Substitutions in a nanobody against a bacterial CENP-V/GFA domain-containing protein

The nanobody covers a surface of this bacterial CENP-V/GFA domain-containing protein that is formed mostly by strands and loops. It includes an aromatic patch, a polar area bearing arginines, and the C-terminal stretch of the chain shown.

Target sequence: MTGTCLCGGIEFEVEAIPGMVFNCHCTRCQKSHGAAFATQAFAIRKTLIFKKGQELLQEYESTGGIRAFCRNCGSRLMNYALYGGEYLSVAVTCLAESNQIQPVAHCFTDNKLTWHNLSDQLPRYPGLPDNL

Starting nanobody: DVQLVESGGGLVQAGGSLRLSCAASGFTFSDAQMYWGRQAPGKGREWVSFISNNGGNTAYASSVKGRFTISRDNAKNTLYLQMNNLKPEDTALYYCAKVAIGYDNLLRISWGQGTQVTVSS

Here is the predicted structure of the unmutated complex.
Amino acid sequence: MTGTCLCGGIEFEVEAIPGMVFNCHCTRCQKSHGAAFATQAFAIRKTLIFKKGQELLQEYESTGGIRAFCRNCGSRLMNYALYGGEYLSVAVTCLAESNQIQPVAHCFTDNKLTWHNLSDQLPRYPGLPDNL
Amino acid sequence: DVQLVESGGGLVQAGGSLRLSCAASGFTFSDAQMYWGRQAPGKGREWVSFISNNGGNTAYASSVKGRFTISRDNAKNTLYLQMNNLKPEDTALYYCAKVAIGYDNLLRISWGQGTQVTVSS
Repeated sequence: MTGTCLCGGIEFEVEAIPGMVFNCHCTRCQKSHGAAFATQAFAIRKTLIFKKGQELLQEYESTGGIRAFCRNCGSRLMNYALYGGEYLSVAVTCLAESNQIQPVAHCFTDNKLTWHNLSDQLPRYPGLPDNL
Repeated sequence: DVQLVESGGGLVQAGGSLRLSCAASGFTFSDAQMYWGRQAPGKGREWVSFISNNGGNTAYASSVKGRFTISRDNAKNTLYLQMNNLKPEDTALYYCAKVAIGYDNLLRISWGQGTQVTVSS
């Protein structure tokens, strides 16, 4: 998968995990992205390669995780664990392959905005899964 | 507690076939998308295949596409991996996994103990 921010200052490549794409409705994704939900594709963190502009990547430390964005244009690009995580998520709307990447579920639908009617048949998970 | 128990591994010659099973308990299996992963000796764990909760969507790593088929039986709480045309590079400990998305999109993964697949040349 290849991605870029709105201004084009950051370009990157990363290896996707098959079928690991979700629409996240949690309030953190809503606030961070300024959107009703965020479509996130999961990838292997160690395969992340910046083609340019790695110095423009700004990190915001949330509870246990990092939300990374372009400091020039504000594009929300990726999330990863604060320490030693194997995985990251990438905002699908920043990927060149965005139209070929399909979400497989909705997460945190207890936080879905009440006016947002879902029209797909994808599974909906209200909060954290059982036994997590 | 999430419990995932893999079986069906063994020793097989190259070109052969095996069918792996994963018995699931401790969660509502029919609500969960499920995954297979594997770990070859001396290497990191890699993702092999994905299946949606109802079985309607599947995905595969490029290294196994066309040779492996993931399936599930929700009435039996069981995940399957049919492996055909096995190659020595498929030798690995095979795991089924349940994946959940935590806050800040951090993954939470429940792995089984694994079943060994050994492919001789």

Every structure and binding outcome described here is computed rather than measured. Residues are numbered sequentially along each chain, not by an antibody scheme.

Initially, the binder's CDR3 spans the aromatic and polar areas, CDR1 meets the C-terminal stretch, and CDR2 and framework residue W47 cover target residues I17 to M20. Each round modifies the incumbent, the best design so far.

Round 1 introduces R108→Y in CDR3, which comes out ahead in the prediction and gives the new incumbent. Both side chains lie against target L132, and an aromatic ring plausibly suits this nonpolar neighbour better than a charged arginine. Elsewhere, binder Q33 loses its hydrogen bond to target Y125.

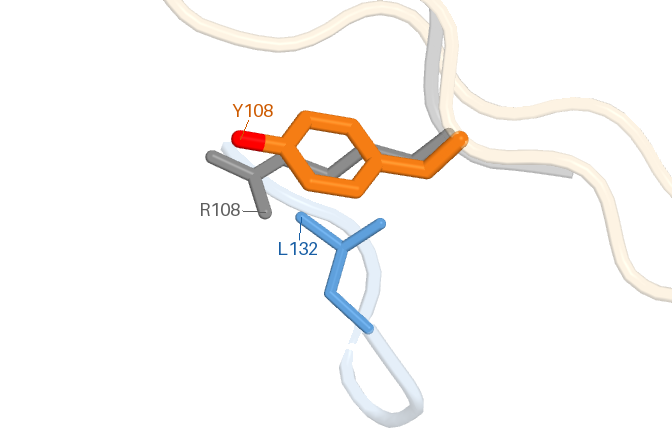
R108→Y beside target L132, with the old side chain gray, the new one orange and the target blue. Each close-up shows one of several predicted models, with close polar atoms joined by dashes; the description keeps to bonds found in a majority of the models.

Round 2 tests I101→F in CDR3, and predicted binding is reduced. Isoleucine touches target F22, F42 and C107, while phenylalanine also reaches C24 and F108. The added contacts do not explain the result, and the incumbent keeps I101.

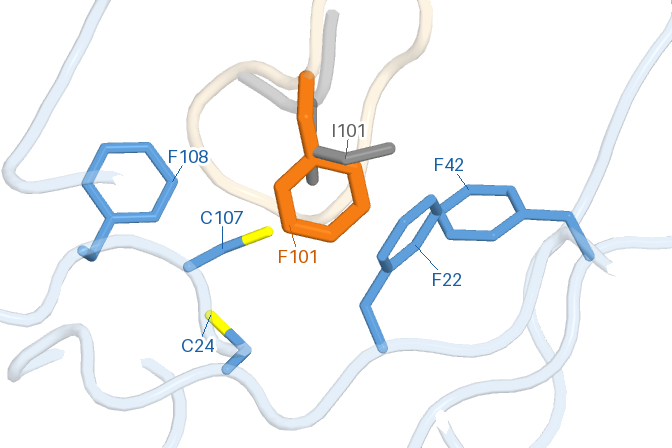
I101→F among target F22, C24, F42, C107 and F108.

In round 3, I101→W comes out far behind in the prediction. Tryptophan retains target F22 and C107 and reaches F108 and Y125, but gives up F42, while binder N105 loses a hydrogen bond to target Q40. The double ring may be too bulky to fit without disturbing its neighbours, and it is discarded.

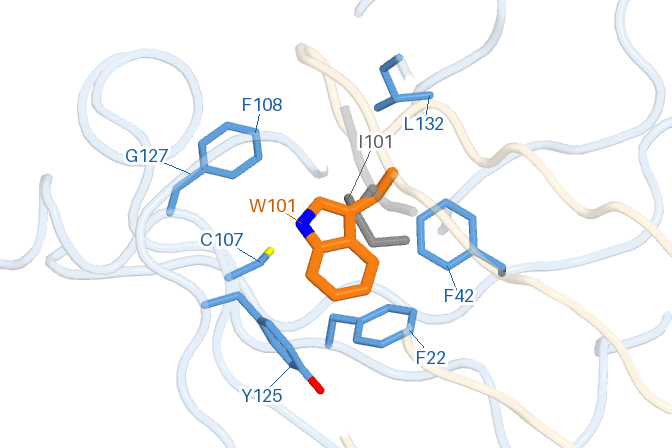
I101→W with target residues including F22, F42, F108 and Y125.

Round 4 makes Q33→L in CDR1, which is predicted to bind better and is carried forward. The incumbent's glutamine rests against target V104, whereas leucine meets target F22 and Y125. A nonpolar side chain probably suits these rings better than an amide that no longer hydrogen-bonds to Y125.

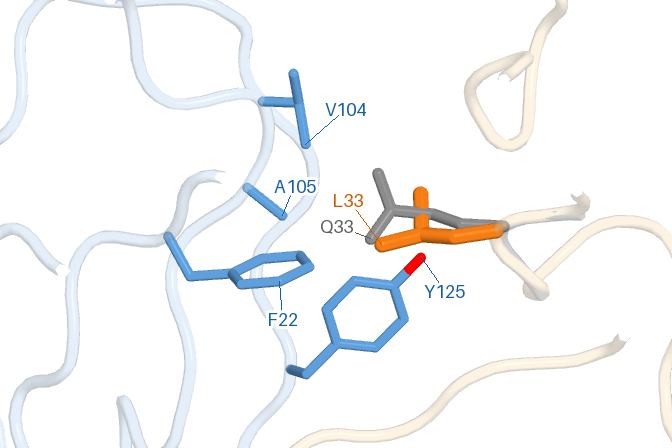
Q33→L near target F22, V104, A105 and Y125.

Round 5 combines A100→V and I101→F, with a positive predicted effect, and both enter the incumbent. Valine keeps alanine's contact with target P129 and adds L132, while phenylalanine again extends to target C24 and F108. Fuller nonpolar packing is a likely reason, but neither substitution can take the credit. Since I101→F alone was unfavorable in round 2, its value may depend on binder V100, L33 or both.

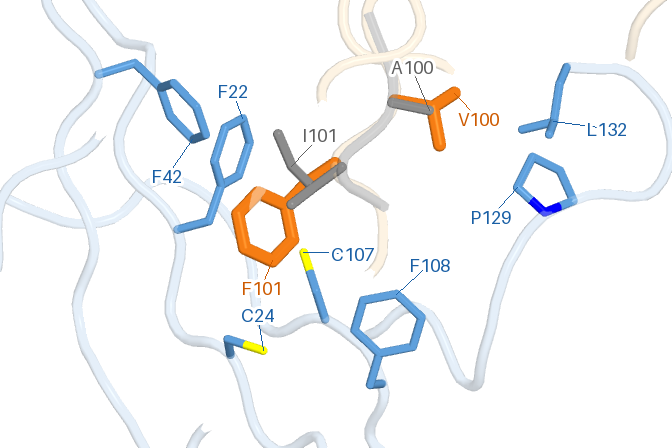
A100→V and I101→F with target F22, C24, F42, C107, F108, P129 and L132.

In round 6, L107→R in CDR3 is predicted to destabilize the complex greatly. Leucine sits against target F42 and Y87, but arginine finds no lasting partner. The binder shifts on the target, and its W47 also stops packing against Y87. A charge seems poorly suited to this aromatic surface, and L107 stays.

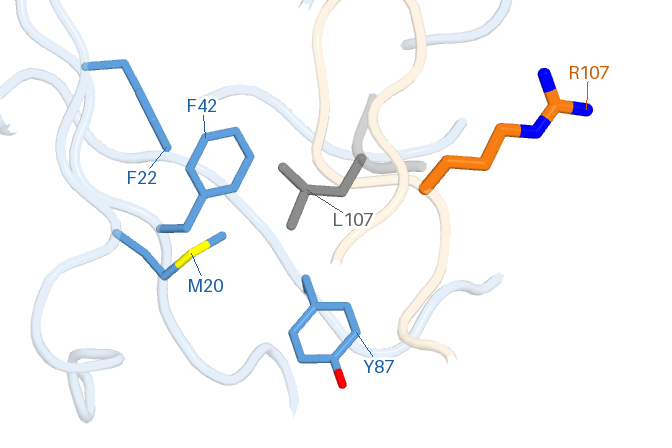
L107→R near target M20, F22, F42 and Y87.

Round 7 tries F101→N, and predicted binding is sharply reduced. Asparagine still touches target F22, F42 and C107 but falls short of C24 and F108. It probably underfills the hydrophobic pocket while burying a polar amide. The incumbent stands.

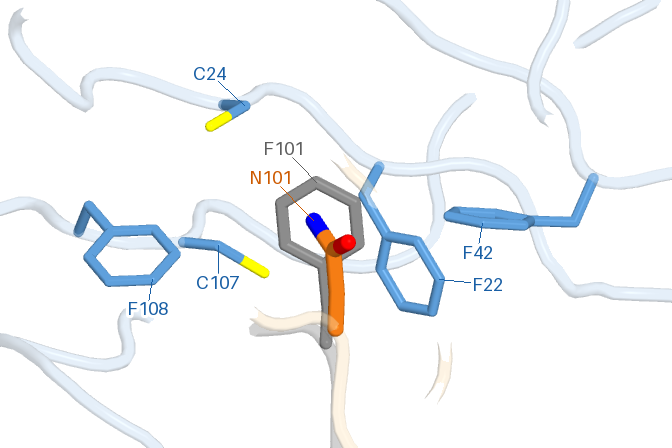
F101→N among target F22, C24, F42, C107 and F108.

Round 8 pairs D104→F with N105→Q in CDR3, and the predicted effect is strongly negative. Aspartate forms salt bridges with target R28 and R67 and hydrogen bonds with S62 and the G64 backbone, whereas phenylalanine only leans against the arginines and N79. Glutamine trades asparagine's hydrogen bonds to target Q40 and S89 for contact with A81. The lost polar network is the likely cause, although this round cannot apportion the effect. Neither substitution is kept.

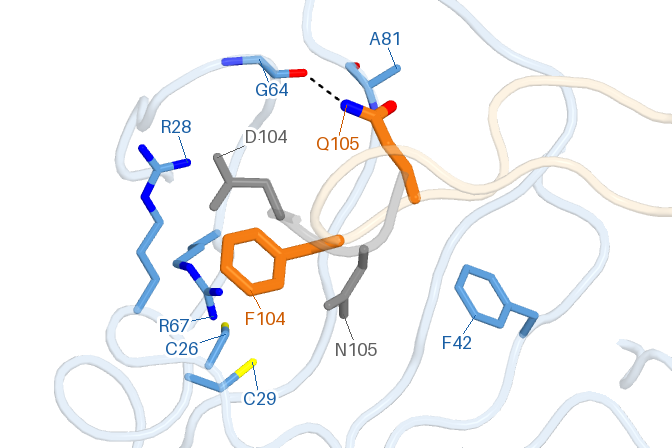
D104→F and N105→Q with target residues including R28, G64, R67 and A81.

The round 9 design, with G26→N in CDR1 and F50→S in CDR2, is predicted to bind much worse and is dropped. Glycine's backbone hydrogen bond to target N131 disappears, as do phenylalanine's contacts with target G19 and V104. Neither replacement engages the target consistently, so either loss or both could be responsible.

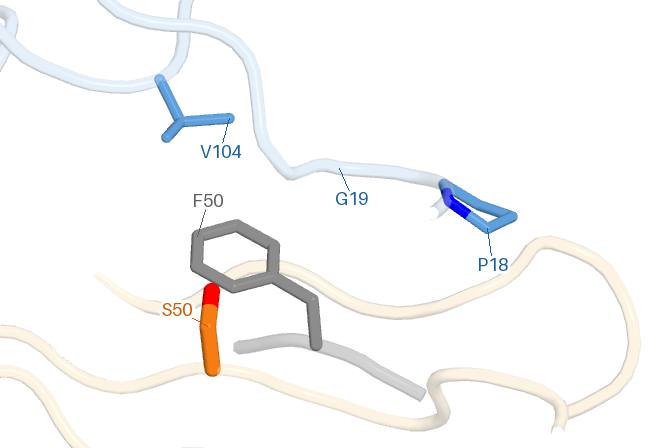
F50→S near target P18, G19 and V104.

In round 10, L33→N falls far behind in the prediction. Asparagine leaves target F22 and Y125 and hydrogen-bonds to the backbone of target V104, while binder F101 loses target C24 and F108. The new bond apparently cannot repay the lost nonpolar packing, and leucine remains.

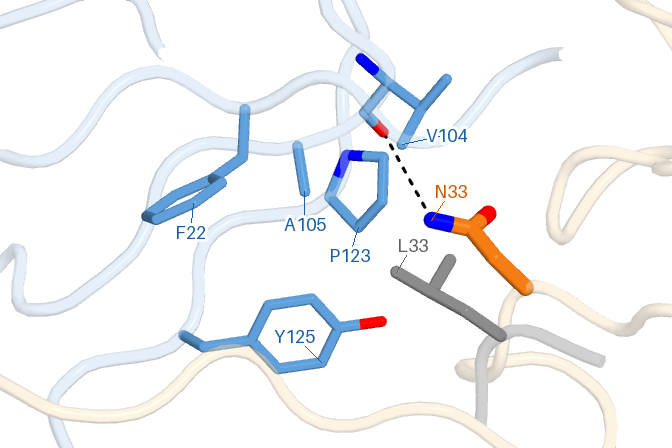
L33→N with target F22, V104, A105, P123 and Y125.

Round 11 introduces V100→F, which greatly reduces predicted binding and is not retained. Both residues touch target P129 and L132, so the ring gains no new partner, and binder K98 loses a hydrogen bond to the backbone of target N131. Crowding of the C-terminal stretch is possible, but the contacts explain little of so large an effect.

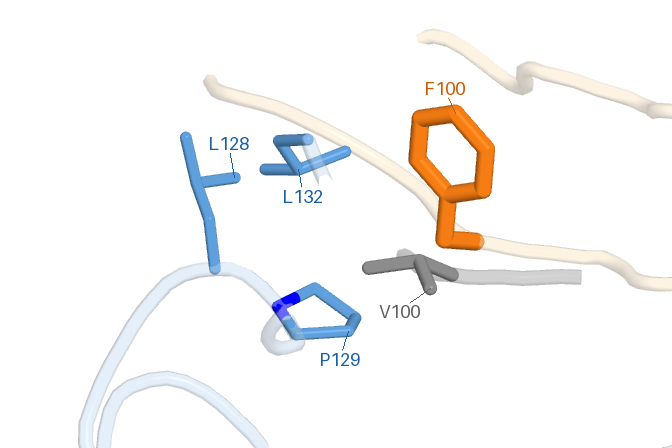
V100→F beside target L128, P129 and L132.

In round 12, D104→L has a large negative predicted effect. Leucine touches target T63 and G64 but forms none of aspartate's salt bridges or hydrogen bonds. With binder N105 unchanged this time, the result suggests that the polar interactions at position 104 matter in their own right. The incumbent keeps aspartate.

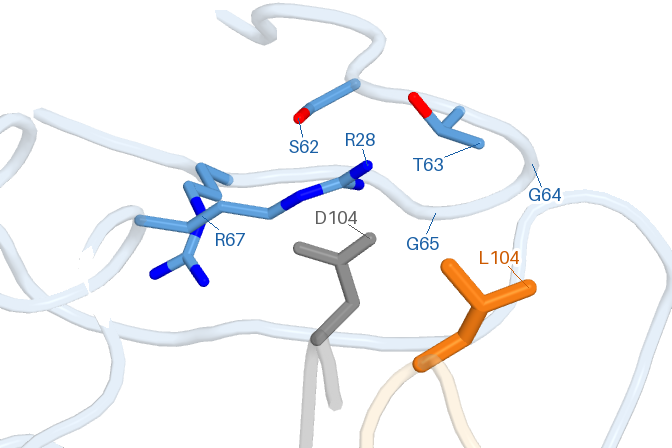
D104→L with target R28, S62, T63, G64, G65 and R67.

Round 13 makes D31→I in CDR1, and predicted binding is essentially unchanged. Either residue hydrogen-bonds to target Y125 through its own backbone, which probably explains why the side chain matters little. The incumbent retains D31.

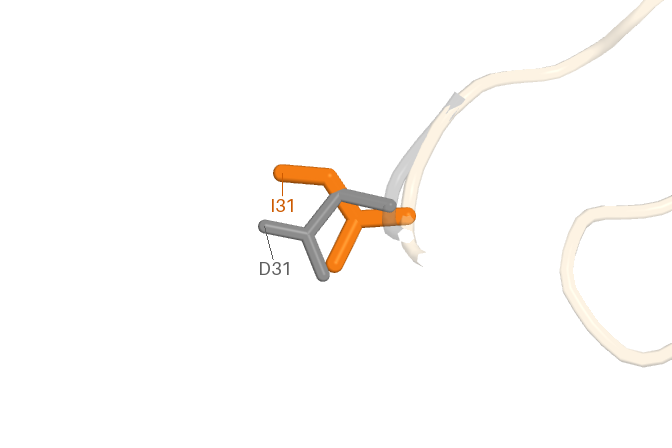
D31→I, with no target residue close enough to be drawn.

In round 14, L33→V is predicted to bind far worse and is set aside. The shorter valine loses target F22 and only grazes Y125, and binder Y35 loses a hydrogen bond to the backbone of target G19. Nonpolar character appears insufficient without leucine's reach.

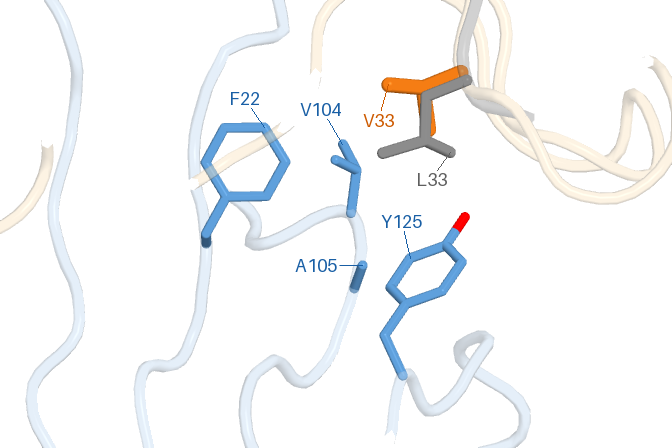
L33→V near target F22, V104, A105 and Y125.

Round 15 tests L33→F, which is predicted to destabilize the complex severely. The ring keeps target F22 and Y125 and adds A105. However, binder G26, D31 and Y35 lose their hydrogen bonds to the target, even as others form elsewhere. The extra bulk may push CDR1 out of place, and L33 is retained.

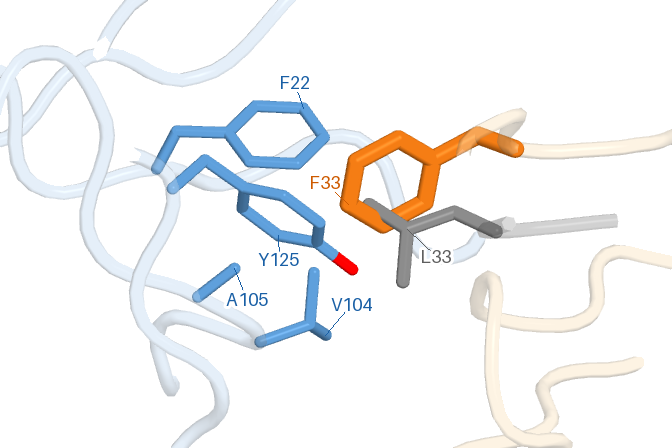
L33→F near target F22, V104, A105 and Y125.

Round 16 combines D31→F and N105→G and comes out behind in the prediction, so neither is adopted. Position 31 preserves its backbone bond to target Y125. Glycine forfeits the hydrogen bonds to target Q40 and S89 and merely brushes the surface, while binder L33 and F101 lose some packing. The tolerance seen in round 13 makes N105→G the likelier cause, though neither substitution is tested alone.

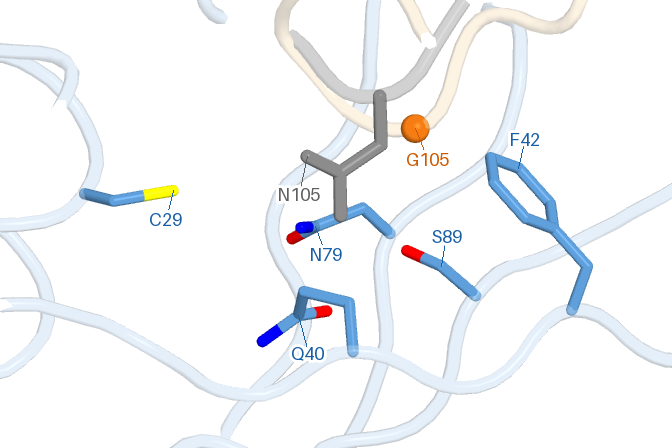
N105→G with target C29, Q40, F42, N79 and S89.

In round 17, D104→T leaves predicted binding much reduced and the incumbent in place. Threonine contacts target G65 but lacks aspartate's links to R28, R67, S62 and G64. Together with the phenylalanine and leucine variants, this suggests that the site calls for a negative charge, which a small polar group cannot replace.

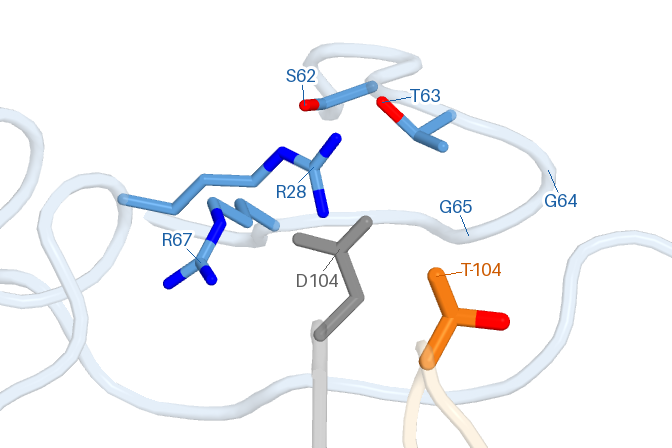
D104→T with target R28, S62, T63, G64, G65 and R67.

The best design overall is that of round 5, carrying Q33→L, A100→V, I101→F and R108→Y. It is predicted to bind far better than the starting nanobody, and its interface is modelled with confidence.

Final nanobody: DVQLVESGGGLVQAGGSLRLSCAASGFTFSDALMYWGRQAPGKGREWVSFISNNGGNTAYASSVKGRFTISRDNAKNTLYLQMNNLKPEDTALYYCAKVVFGYDNLLYISWGQGTQVTVSS

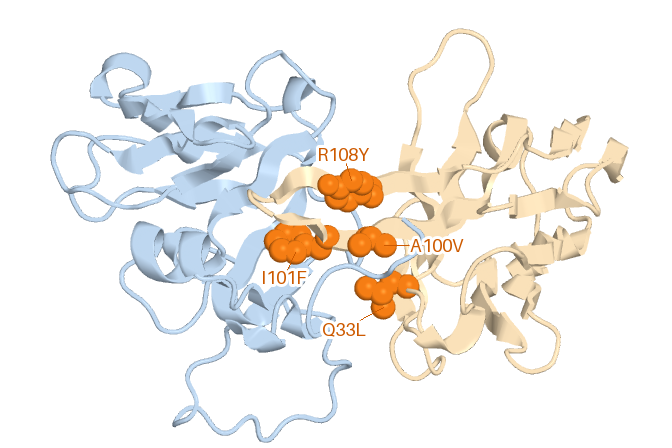
The final complex, with the target pale blue, the binder pale orange and the side chains that differ from the start as orange spheres.

Against this target, the predictions favor closely fitted nonpolar side chains beside a polar anchor. The nonpolar set comprises binder L33 against target F22 and Y125, binder V100 against target P129 and L132, binder F101 in the pocket around target F22 and F42, and binder L107 against target F42 and Y87. The support for F101 comes only from designs that also carry L33 and V100. At binder position 108, tyrosine is preferred to arginine.

The anchor is binder D104, whose carboxylate pairs with target R28 and R67. The predictions also favor keeping binder N105 for its hydrogen bonds, along with G26 and F50, although that evidence comes from paired substitutions. Position 31 acts through its backbone and tolerates isoleucine. The predictions disfavor a shorter, bulkier or polar residue at binder position 33, phenylalanine at 100, tryptophan or asparagine at 101, an uncharged residue at 104, and arginine at 107.